Mutating a minibinder against a Bacteroides DUF3244 domain-containing protein

The target was a DUF3244 domain-containing protein from Bacteroides: MKKSLFIAMCCSLFFVSSLYAETYDSNLINLQAGRDKSFRPTSVVETAIPITATIDVDLVTLSFTSNLGNATVTIENSLGEVVYENTLNAQAGTILPISLAGSESDTYYIEINSGSKKWFGEFDL

The starting minibinder was: QKKKFSEEELERRIETLERLGDQYEQYLEQNAQQQQQSQAQQQTAELFYQALQEYIQYLLNYADKYPVPSSYRRRIERRRRQ

Folding the sequences together gives this model.
Amino acid sequence: MKKSLFIAMCCSLFFVSSLYAETYDSNLINLQAGRDKSFRPTSVVETAIPITATIDVDLVTLSFTSNLGNATVTIENSLGEVVYENTLNAQAGTILPISLAGSESDTYYIEINSGSKKWFGEFDL
Amino acid sequence: QKKKFSEEELERRIETLERLGDQYEQYLEQNAQQQQQSQAQQQTAELFYQALQEYIQYLLNYADKYPVPSSYRRRIERRRRQ
């Protein structure tokens, strides 16, 4: 009589673990806006950051939510060495994966430049 | 690779490759459905493909250097054909 409830309970625990794994399988890279020359430095209202950055093991993924046009993406290690640099025409909906496979364990810094705007963050491998 | 991955570390990388490959196919399908052939989308698709190929090549190099289960090598090779 209680066997089906017990099985359902075990399946629920398994599904919850799977759901949590999916929701936590990527580490958010917190991006910060840099100074914009046309932007007041003491503004209390921040514009939404038009880029979501995540890292999954050694794969960084950028998701663009606005049209940024020509954007340069640079990743440096803690010694300031550039390990990735590319330019793309970033549009809303653009997804850019970046492979850091084989890279040393270190703290890395990512910077995205578009015109006078920049965003930056850091992450560990 | 300077040291052998644990089974867990290797599995996570194989799963990462599979997600990257699935995302690439999905990205190409979405572009085709929008019937867009913009230069920006083509440039992005090339960078996407480059990231996929770099990840595949790294894992193949690992598999040449260290013994891996045959099922893992098959999973890597499946993505090579994308």

All structures and effects on binding described here were computed, and none was measured.

The first step was Y55W, in binder helix 2, where the tyrosine hydrogen-bonded to target D58 and lay against D58 and A101. The modelled interface deteriorated sharply. Tryptophan kept the packing and reached target S99 but lost the hydrogen bond, suggesting that the aspartate needed a well-placed donor more than a larger ring.

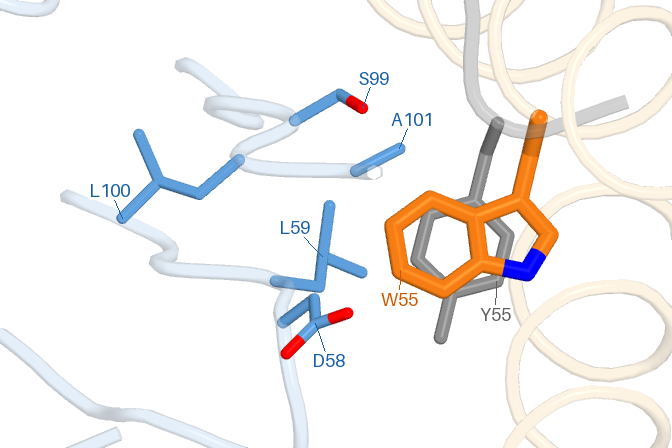
Y55W beside target D58, S99 and A101, with the old side chain in gray, the new one in orange and target residues in blue. In every panel, a dashed line is a polar contact in that particular model; the text follows the consensus of the predictions, so the two can differ.

K2H replaced a binder loop lysine that formed a salt bridge with target E104. Predicted binding was essentially unchanged, and the starting design remained the running best. Histidine found no lasting contact, so the bridge appeared dispensable.

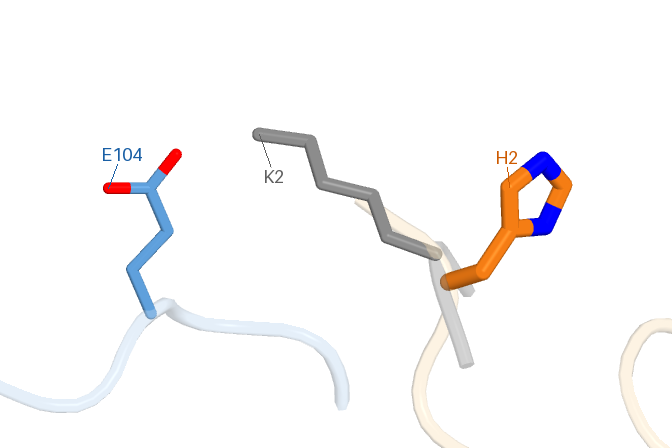
K2H with target E104.

S38Q lengthened a binder loop serine that only grazed target Q91. It came out far behind in the prediction. The binder could no longer be placed reliably, which so slight an original contact did not explain.

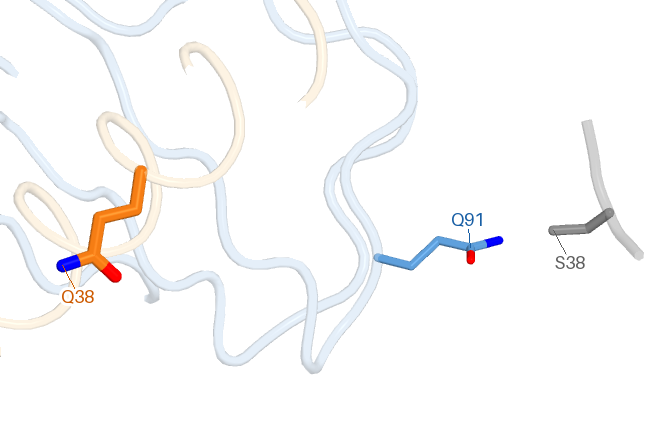
S38Q, laid onto the earlier design's pose, with target Q91.

L20M/E54D changed a helix 1 leucine resting on target L59 and P97, and a helix 2 glutamate that brushed target S99. The pair was predicted to diminish binding. Methionine kept the leucine's partners and aspartate gained a hydrogen bond to S99, so the contacts offered no clear cause.

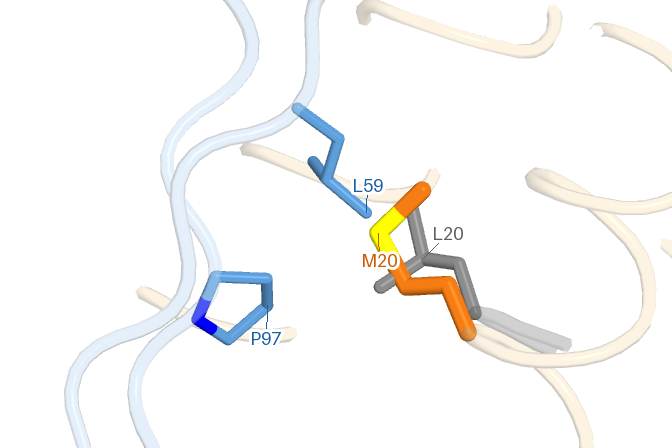
L20M with target L59 and P97.

A40V enlarged a helix 2 alanine lying against target N89 and Q91. This was expected to hurt badly. Valine sat against Q91 and G93 instead, and contacts changed well beyond it: binder Q43 and T44 gained hydrogen bonds, while binder L20 left target P97. The branched side chain may have been too bulky for the original fit.

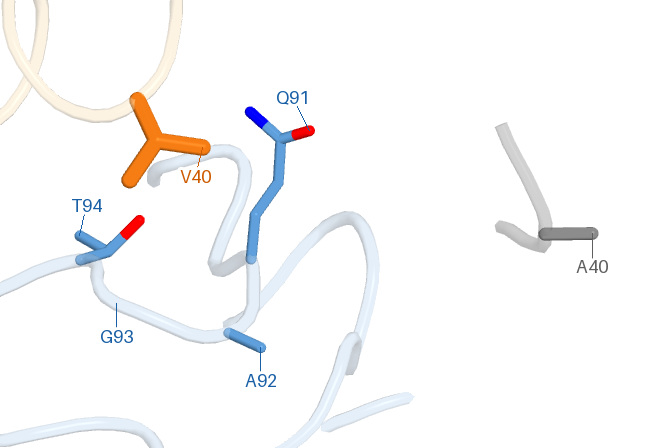
A40V near target Q91, G93 and T94, with the old binder laid onto the new pose.

Q41R altered the next binder residue, which had only marginal contact with target Q91. The modelled interface deteriorated greatly. Arginine found no stable partner, and although contacts formed elsewhere, binder A40 lost target N89 and Q91, and binder L20 lost P97. The cost was probably indirect, through this rearrangement.

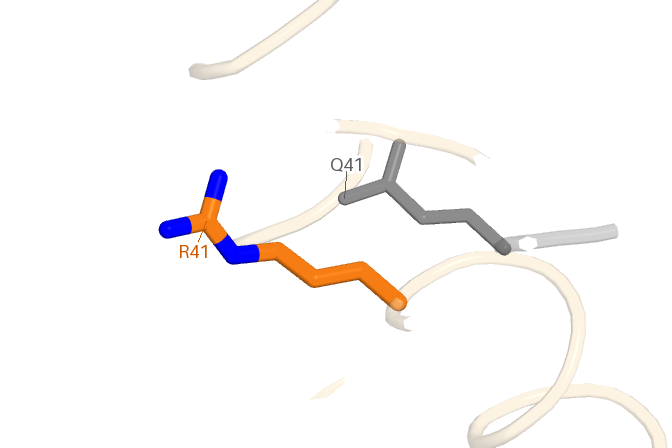
Q41R, with the old binder laid onto the new pose.

T16M/E54A replaced a helix 1 threonine packed against target L59, along with the glutamate near target S99. The variant fell far behind in the prediction. It docked differently, with methionine on target I95 and alanine still only skimming S99. Methionine may not have fitted beside L59, but neither mutation was tested alone.

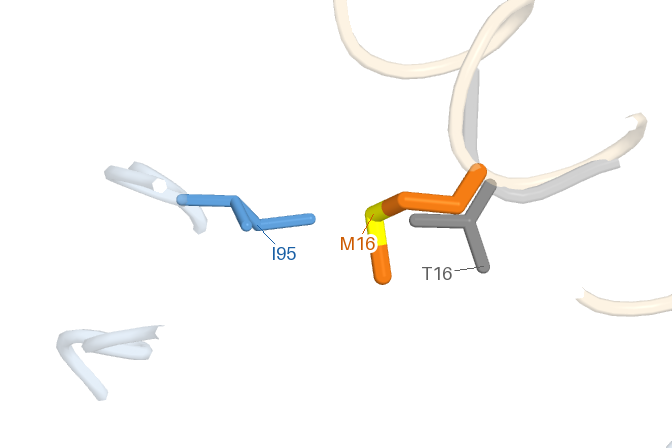
T16M near target I95, with the old binder laid onto the new pose.

K2L returned to the binder lysine paired with target E104. It was predicted to boost binding and became the running best. Leucine made no persistent target contact. Histidine had removed the same salt bridge without benefit, so the contacts left this gain unexplained.

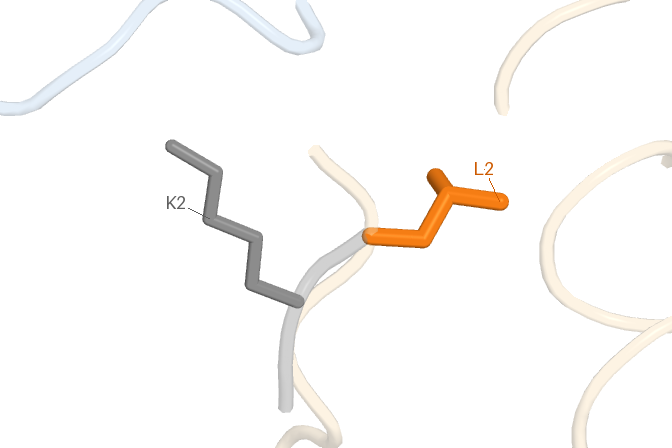
K2L, with the old binder laid onto the new pose.

On the K2L background, Q1R changed the binder's first residue, which lightly touched target G102 and E104. The prediction stayed about level, and the mutation was not kept. Arginine merely brushed G102 and formed no bridge to E104, consistent with a terminus that contributed little directly.

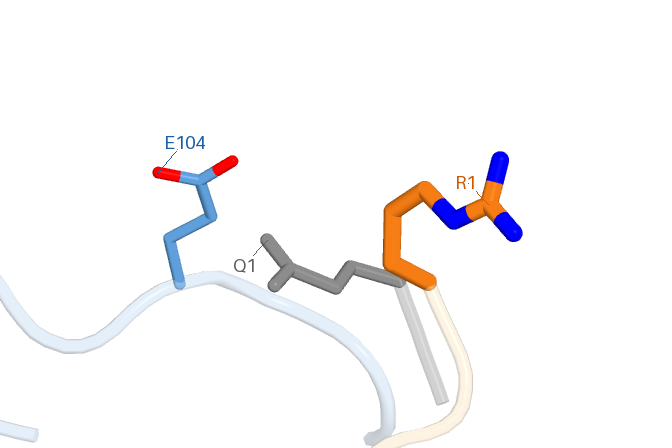
Q1R with target E104.

Q43A/E54K came next. In the running best, Q43 of helix 2 hydrogen-bonded to the backbone of target T87 and N89 and leaned on L88, while binder E54 grazed S99. Together the mutations were expected to hurt severely. Alanine lost hold of the target, whereas lysine packed against S99 and bonded to its backbone. Losing the glutamine's grip on the strand was a plausible cause, though it was not isolated.

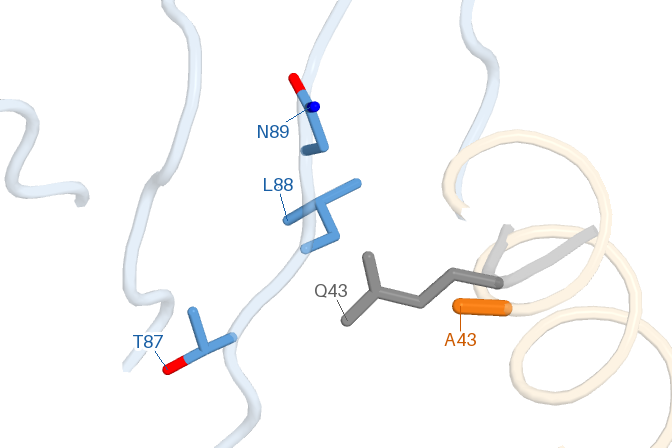
Q43A with target T87, L88 and N89.

R13V removed a helix 1 arginine that lay against target V57 and formed a salt bridge with D58. It was predicted to diminish binding greatly, and no dependable docking emerged. Valine offered neither the reach nor the charge that this acidic loop probably required.

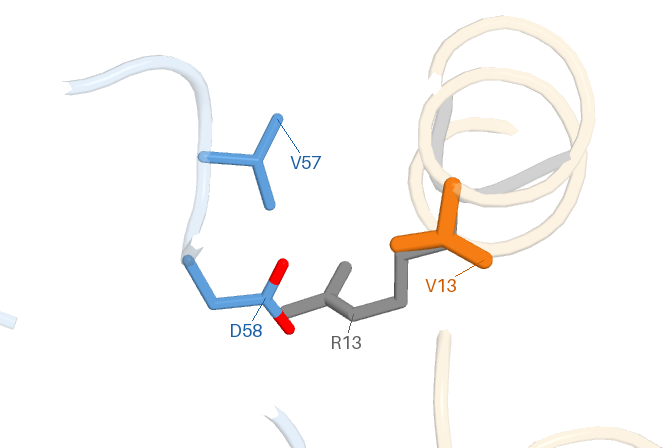
R13V, laid onto the earlier design's pose, with target V57 and D58.

L20V/L47V shortened a leucine on each contacting helix, the first touching target L59 and P97, the second N86 and L96. The modelled interface deteriorated drastically, leaving the binder's placement uncertain. Valine's shorter reach and weaker helix preference could have mattered at either site.

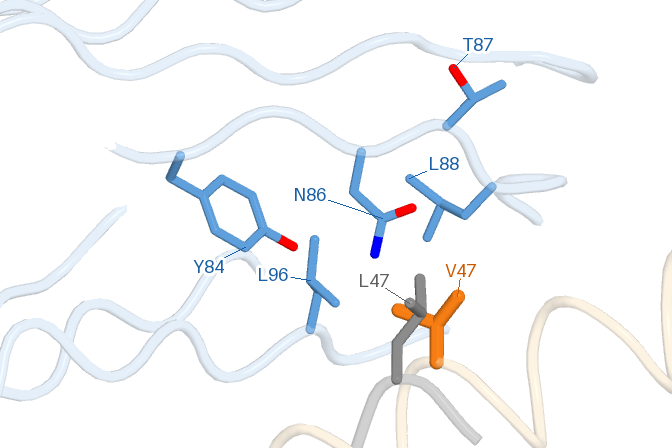
L47V with target N86, L88 and L96.

L20P changed only the binder leucine over target L59 and P97. It too came out far behind in the prediction. Proline scarcely reached L59, the pose shifted, and binder Q43 traded target T87 and L88 for T94. Proline likely distorted helix 1 as well as removing hydrophobic packing.

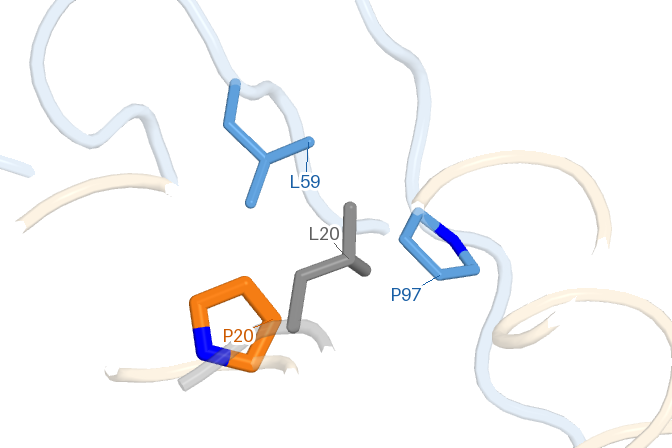
L20P with target L59 and P97.

R12Q/Y55H replaced a helix 1 arginine resting on target V57, and the tyrosine that bonded to target D58 and touched A101. The combination was expected to hurt. Glutamine still met V57, and histidine kept the tyrosine's contacts while adding a hydrogen bond to S99. Binder T16, however, moved from target L59 to V57 and D58. That slip might have mattered, but the loss could not be assigned to either mutation.

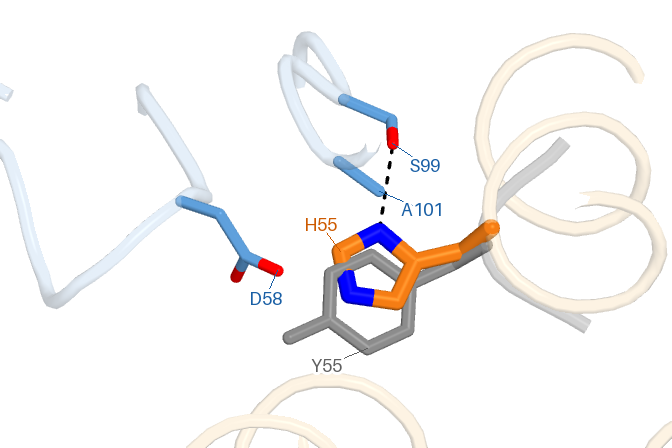
Y55H with target D58, S99 and A101.

L47N put a polar side chain where the helix 2 leucine met target N86 and L96. The modelled interface improved, making K2L/L47N the running best. Asparagine stayed against L96 and hydrogen-bonded to the backbone of target I95. The pose shifted, with binder Q39 bonding to target Q91 and binder Q43 releasing T87 and L88. Satisfying a backbone group on the target strand may have outweighed the lost packing.

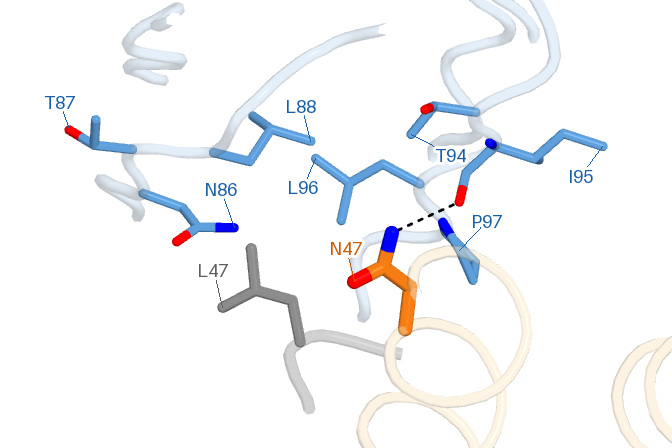
L47N with target N86, I95 and L96.

T44S removed a methyl group from a helix 2 threonine that now packed against target I95 and bonded to its backbone. The mutation was predicted to diminish binding sharply. Serine kept those contacts and added a bond to the backbone of target G93, but binder Q39 lost its bond to Q91. The methyl may have helped seat the helix, although the contacts hardly accounted for so large a drop.

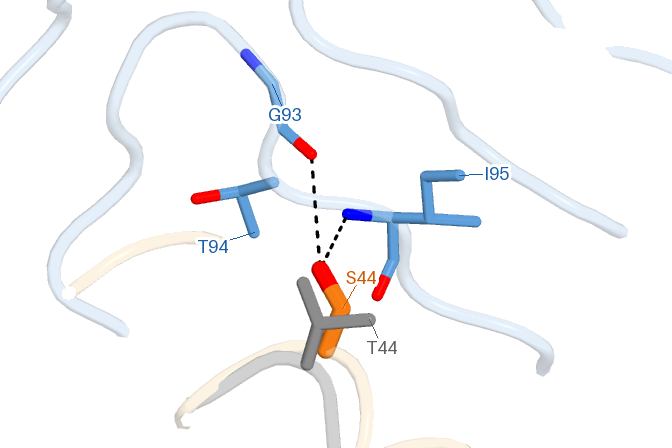
T44S near target G93, T94 and I95, with the old binder laid onto the new pose.

N47F/E54D replaced the binder asparagine that bonded to the target I95 backbone and touched L96, and shortened the glutamate skimming target S99. The pair came out ahead in the prediction and was kept. Phenylalanine gave up the hydrogen bond and spread across target L88, T94 and L96 as the pose shifted again, while aspartate only grazed S99. The ring's coverage of this largely hydrophobic patch was a plausible reason, but no variant separated the two mutations.

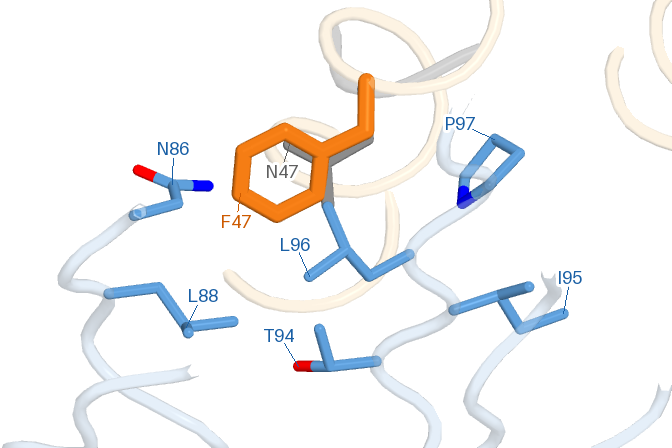
N47F with target L88, T94 and L96.

The best design overall carried K2L/L47F/E54D relative to the start and finished far ahead of it in the prediction, with a confidently modelled interface: QLKKFSEEELERRIETLERLGDQYEQYLEQNAQQQQQSQAQQQTAEFFYQALQDYIQYLLNYADKYPVPSSYRRRIERRRRQ

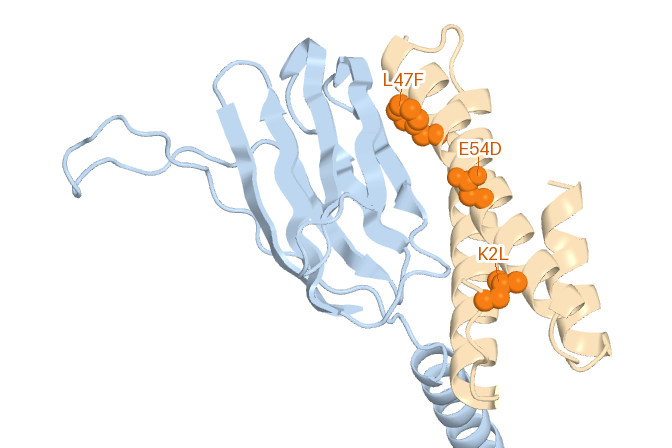
The final complex, with the target in pale blue, the binder in pale orange and side chains that differ from the start as orange spheres.

Taken together, the predictions favored a binder that met the target's acidic D56 and D58 with positive charges and hydrogen-bond donors. Binder R13 and Y55 engaged D58, while R19 and the small, polar T16 engaged D56. Along the target's strands they favored hydrophobic cover: binder L20 on L59, F47 on L88, T94 and L96, F48 on I95 and P97, and A51 on P97. Binder Y58 covered the target loop at A101 and G102. Positions 19, 48, 51 and 58 were never varied, so their roles rested on modelled contacts alone.

The predictions also favored polar side chains early in helix 2, with binder Q43 and T44 bonding to the target backbone and Q39 reaching target Q91. At binder position 47, a backbone-bonding asparagine surpassed leucine, and phenylalanine did better still when accompanied by E54D. Leucine was preferred at position 2, with no need for the salt bridge there. The models argued against larger side chains at binder positions 38, 40 and 41, valine at 13, proline at 20, serine at 44 and tryptophan at 55. An added hydrogen bond was a poor guide by itself, since several variants gained one and still fell behind in the prediction.